Student: The target is a HicB-like antitoxin of toxin-antitoxin system domain-containing protein, from Alphaproteobacteria.

Target sequence: MAYYTAILHRGGDDSIGVSFPDLPGCIAQGDSVDAALVSAEDAATFHVEGLIEAGEAVPVARSLDALRADPEFFDDFAGNIAVVLVPLTIPSRSVRVNLTFDENLLAAIDRAAERTGASRSGFLADAARAKLTAA

Starting nanobody: DVQLVESGGGLVQAGGSLGLSCAASGTDISKNYMGWYRQAPGKQREMVATSYRDRPPFYADSAKGRFTISRDNAKNTVYLQMNSLKPEDTAVYYCNYIVILGGGRYENYWGQGTQVTVSS

This is the structural model for those sequences.
């Protein structure tokens, strides 16, 4: 479990933007702080997974003190709406598993995944993450 | 004023290919986030691909292996090459440009959108 600093910004259209100092190229947005943070966790997860698949190093999550001292981010910290820590489980290796589901439930899962453009595995992983953090 | 103009949309048969382009003006895209999003009827707008400077691009799971984002900084233009198109890819495709301004602010620019329709 790593905690990446996320910085929240307000857009001229009152949308909320989220940037990650230690994950350059990772951006999320939403119509509210809550929506933006949900999107931010997803975006950071996709970003880290993409780095691993590309064979690139995952940047180390620096401390908030180190980030506040970095001149590149002085303006971001001086006037942001909020700074939050986004927990990520850094993917290790994928493990193949066999599961048994009720046939009707699995069909419903597949329809929901298709509506959002997700795979079965991706939908199930997202659902599991949501349940683990809700506890 | 920043303007983004998409082109290249149209009707294509399943299994076909289509190339989208997004010409930017009023800004220099070389140092900032560019992306492609799409919105199908009755669905929320979703990320398809993003590009940031010289970093490897990132793709949604639905796009990996089929779509390629690229940019030409000299033409201030970003592209989306879409191969092996499926009816599920039918959507309005939007170019997105984001600038983090600091001081608690960011700018978020969208093009007008270009319709992509994939017939079965």

Tutor: Every structure and change in binding here is predicted, not measured.

Student: Numbering each chain sequentially, tell me whether the binder edit R55Y improves or worsens predicted binding.

Tutor: It improves it, and the variant becomes the incumbent. In CDR2, R55 only grazes the target's L51 and E56, whereas tyrosine rests against target P24. An aromatic face suits a proline ring, which may explain the gain.

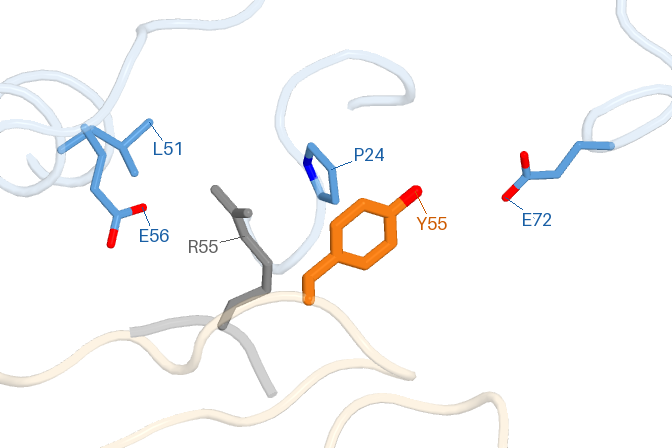
R55Y near target P24, L51 and E56, with the old side chain gray, the new one orange and target residues blue. Here and below, any dashes link polar atoms that lie close in one sampled model; the text goes by what most predictions agree on, which may be fewer bonds.

Student: If the Y106L variant were made, would it be expected to lose grip?

Tutor: Yes, its predicted grip loosens. In CDR3, Y106 lies across the target's H9, R10, G11, I16 and G17 and hydrogen-bonds to S15 and Q29. Leucine keeps the backbone bond to target R10 and touches H9 and G17, but lacks the reach and hydroxyl for the rest.

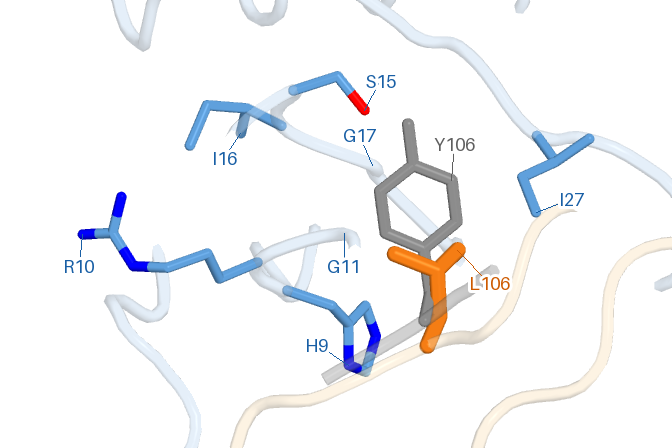
Y106L beside target H9, R10, S15 and G17.

Student: Is it correct to say that G103Y outperforms the incumbent in predicted binding?

Tutor: Correct, and it is carried forward. This CDR3 glycine offers a backbone hydrogen bond to target A78. Tyrosine keeps that, bonds to target D75 through backbone and side chain, and nestles against both residues, apparently using surface that glycine leaves uncovered.

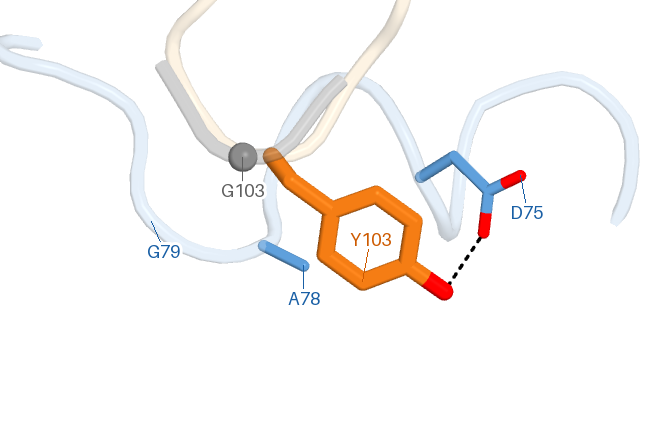
G103Y with target D75, A78 and G79.

Student: Does Y106P leave modelled binding better or worse?

Tutor: Far worse, with no reliable binding arrangement emerging. Proline lacks both the aromatic ring and the backbone NH, so it probably sacrifices tyrosine's broad contact and disturbs the backbone pairing with target R10.

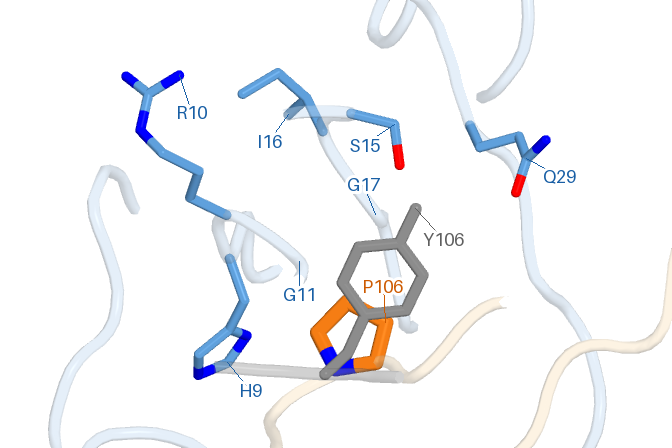
Y106P near target H9, R10, G17 and Q29.

Student: Would G104E loosen the predicted grip?

Tutor: Yes, severely, and the complex cannot be modelled with confidence. The backbone of G104, in CDR3, hydrogen-bonds to target R10 and A78. So close an approach may leave no room for a side chain.

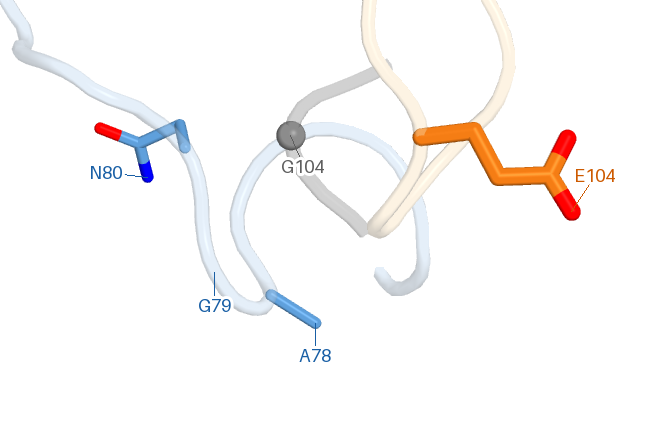
G104E laid onto the incumbent's pose, by target A78, G79 and N80.

Student: Is G104's CDR2 counterpart in this step, Y55D, predicted to outperform the incumbent?

Tutor: No, it underperforms. Aspartate hardly reaches target P24, where tyrosine sits snugly. Elsewhere, binder Y106 loses its bond to target Q29, and binder D61 approaches the like-charged target E49. As with the original arginine, a charged group seems a poorer fit than a ring.

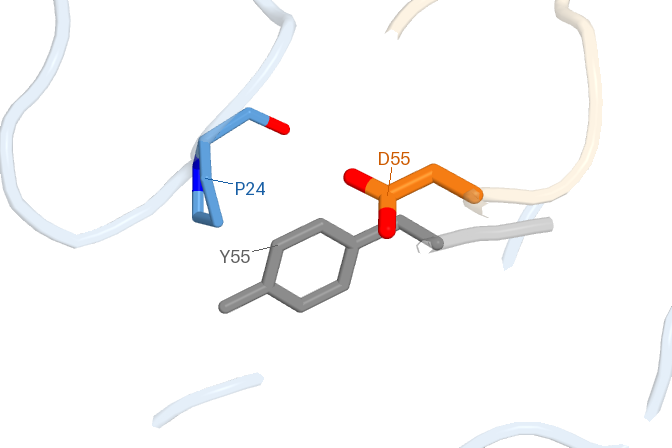
Y55D beside target P24.

Student: Tell me whether N108V is better or worse for computed binding.

Tutor: Worse. N108, in CDR3, hydrogen-bonds to target Q29, while valine merely brushes it. Valine has no polar group to answer the glutamine's amide, the likely cause.

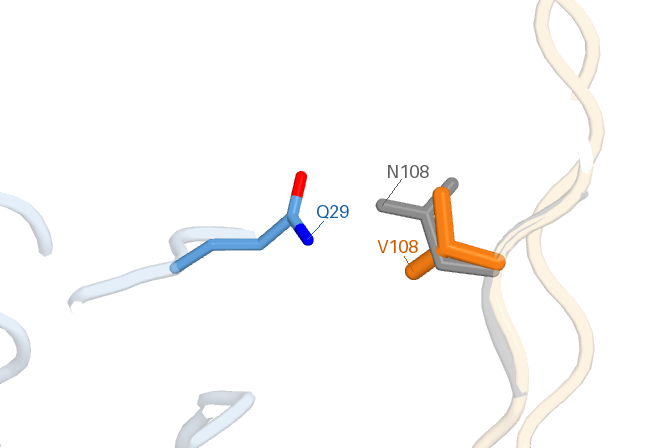
N108V beside target Q29.

Student: If Y52M were made, would it be expected to lose grip?

Tutor: Yes, by a large margin in the prediction. Y52, in CDR2, covers target P24 and G25, but methionine keeps only G25. Binder F58 also leaves target G50, and binder Y106 loses its bond to target Q29. A flat, rigid ring may steady this loop contact better than a flexible chain.

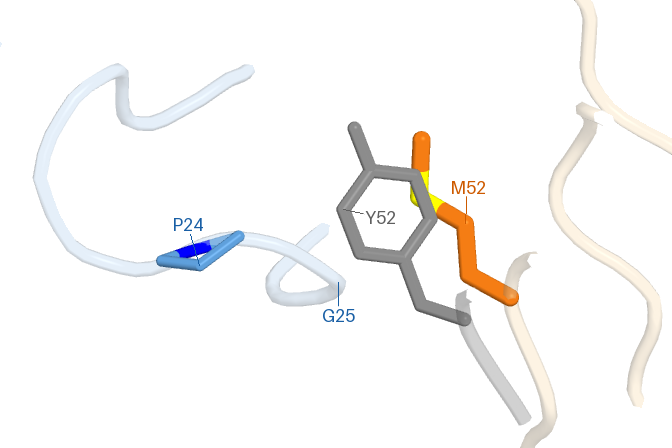
Y52M with target P24 and G25.

Student: Is it correct that Y33Q beats the incumbent in the models?

Tutor: Incorrect; it falls short. Y33, in CDR1, leans on target G25 and I27, and glutamine retains only I27. Binder R53 loses a salt bridge to target E72, while target E49 gains one with binder K64 but also has binder D61 nearby. Those mixed shifts are hard to weigh, though losing the ring's cover over G25 plausibly hurts.

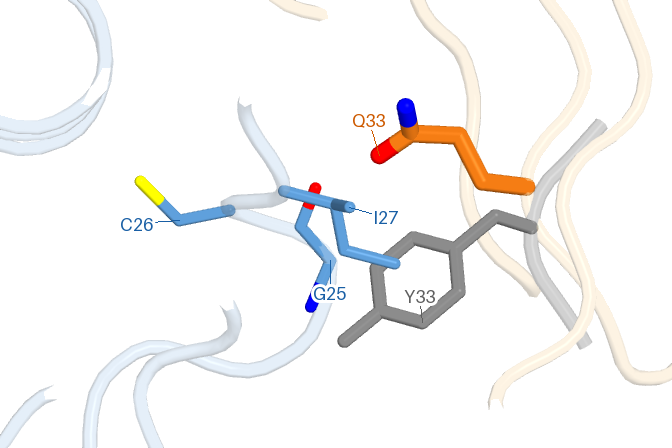
Y33Q beside target G25, C26 and I27.

Student: Does G104R make predicted binding better or worse?

Tutor: Far worse, leaving no trustworthy pose. Both charges now fare badly in place of the glycine that bonds to target R10 and A78, which points to crowding or backbone geometry more than charge.

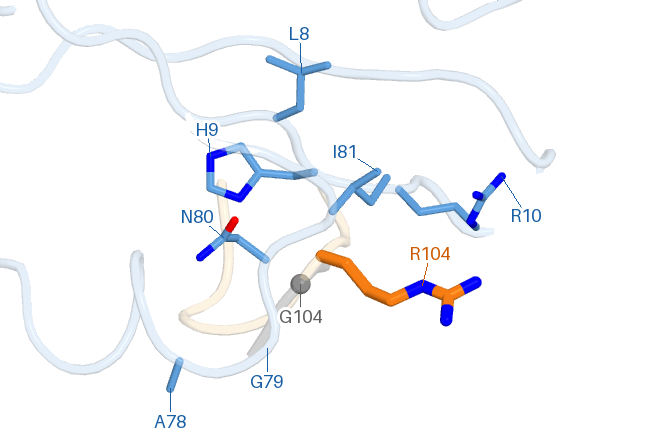
G104R laid onto the incumbent's pose, near target R10, A78, G79 and N80.

Student: Would G102D cost the binder any modelled grip?

Tutor: Yes, a great deal. G102, in CDR3, skims target D75, D76 and A78, and aspartate puts a negative charge beside D75. Binder G104 gains bonds to target H9 and D75, but binder Y103 loses its bonds to D75 and binder I100 leaves target S19. Repulsion probably rearranges the loop.

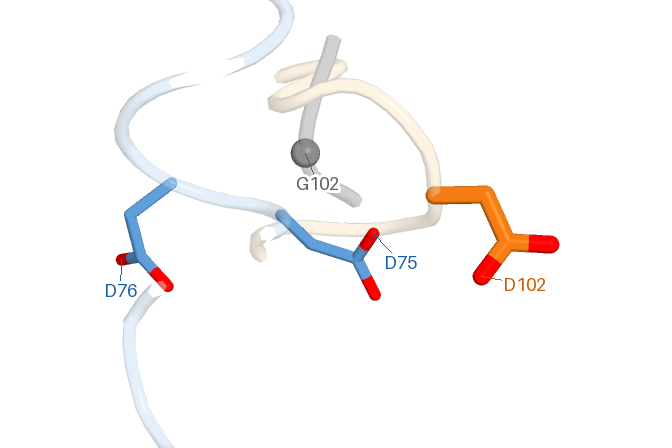
G102D near target D75 and D76.

Student: Is I100G computed to outperform the incumbent?

Tutor: No, it does far worse, and no convincing complex forms. I100, in CDR3, fits against target H9, S19 and I27. Glycine removes that nonpolar bulk and may also make the loop too floppy.

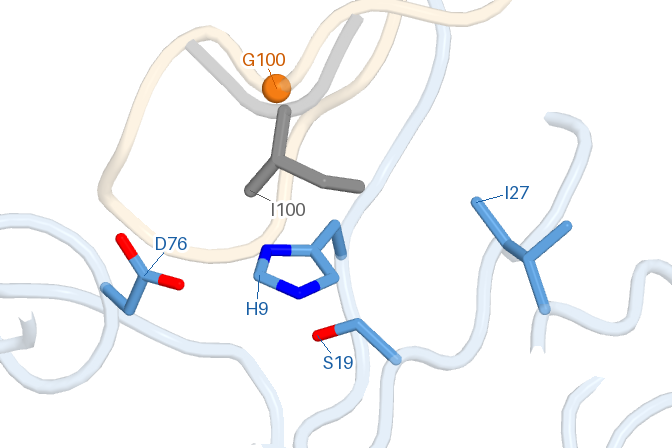
I100G laid onto the incumbent's pose, with target H9, S19 and I27.

Student: Tell me whether Y106E helps or harms predicted binding.

Tutor: It harms it greatly, with the binder's placement left uncertain. Glutamate can accept hydrogen bonds, but presumably cannot replace a ring spread over the target's H9 to G11, I16 and G17. Burying its charge would also be costly.

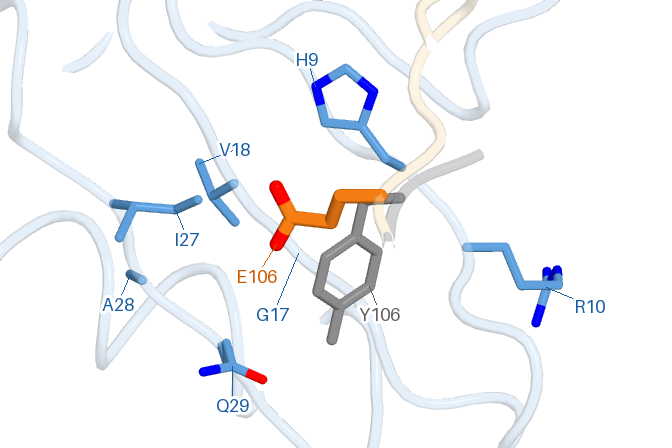
Y106E laid onto the incumbent's pose, by target H9, R10, G17 and Q29.

Student: If Y103V were made, would its predicted grip slip?

Tutor: Yes, sharply. Valine keeps the backbone bond to target A78 but loses tyrosine's bonds to D75 and its close fit against both. Binder I100 also parts from target S19. With glycine weaker too, the benefit seems to need more than just any side chain.

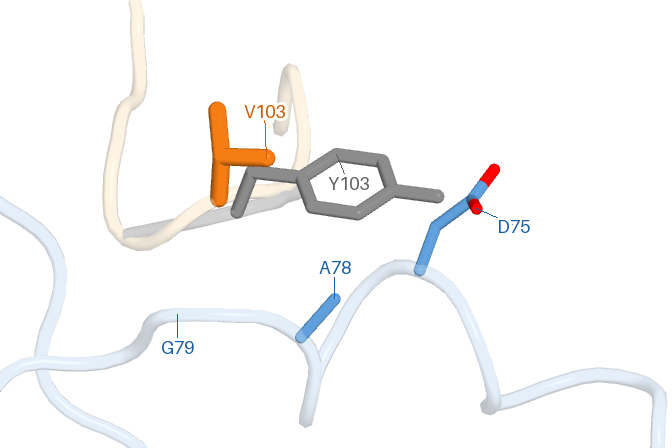
Y103V with target D75, A78 and G79.

Student: Is it correct to say that F58L outperforms the incumbent in modelled binding?

Tutor: Correct, and it becomes the incumbent. In CDR2, F58 touches H47, G50 and L51 on a target helix, while leucine shifts to A43, F46 and H47. In the binder's framework, A60 and D61 now meet target F46, and Y37 bonds to target Q29, although binder R53 loses its salt bridge to target E72. The smaller side chain may let the framework settle closer.

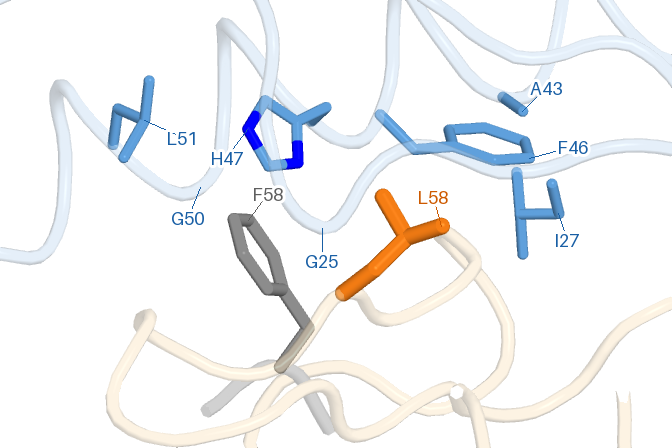
F58L among target A43, F46, H47, G50 and L51.

Student: With L58 in place, does Y106E leave predicted binding better or worse?

Tutor: Far worse, again without a dependable pose. Y106 still spans the target's H9 to G11 and S15 to G17, bonding to R10, S15 and Q29. The new framework contacts apparently cannot make up for its loss.

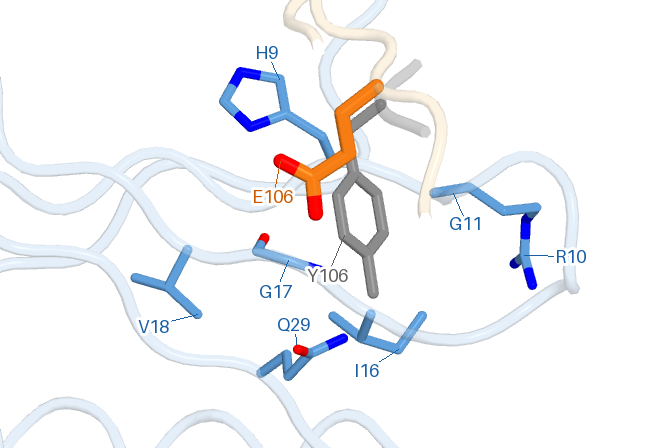
Y106E near target H9, R10, I16, G17 and Q29.

Student: Which design is best overall?

Tutor: R55Y/F58L/G103Y, which is predicted to bind far better than the start, with a confidently modelled interface.

Final sequence: DVQLVESGGGLVQAGGSLGLSCAASGTDISKNYMGWYRQAPGKQREMVATSYRDYPPLYADSAKGRFTISRDNAKNTVYLQMNSLKPEDTAVYYCNYIVILGYGRYENYWGQGTQVTVSS

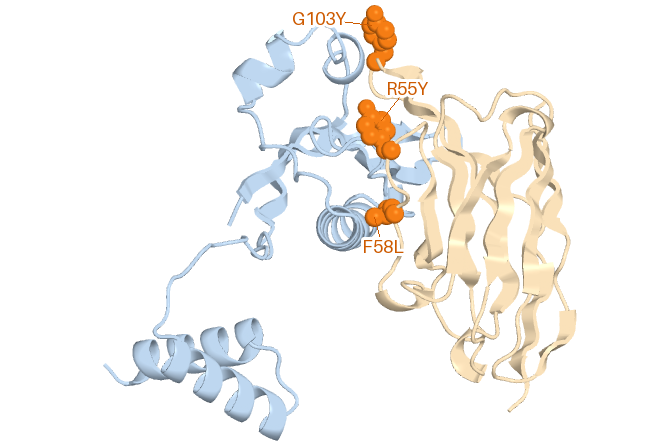
The final complex, with the target pale blue, the binder pale orange and side chains differing from the start as orange spheres.

Student: What does this target want from a binder?

Tutor: In CDR3, the predictions favor tyrosine at 106 across the target's H9 to G17 region, tyrosine at 103 against target D75 and A78, and nonpolar bulk at 100 against target H9, S19 and I27. They favor glycine at 104 for close backbone pairing, and a hydrogen-bonding side chain at 108 for target Q29.

Elsewhere, they favor aromatic rings at binder positions 33, 52 and 55 over the target's P24 to I27 loop, and leucine over phenylalanine at 58 against the helix bearing target F46. They argue against negative charge at 102 beside target D75, bulky charged residues at 104, stripping the side chain from 100, and trading the interface tyrosines for smaller, flexible or charged residues.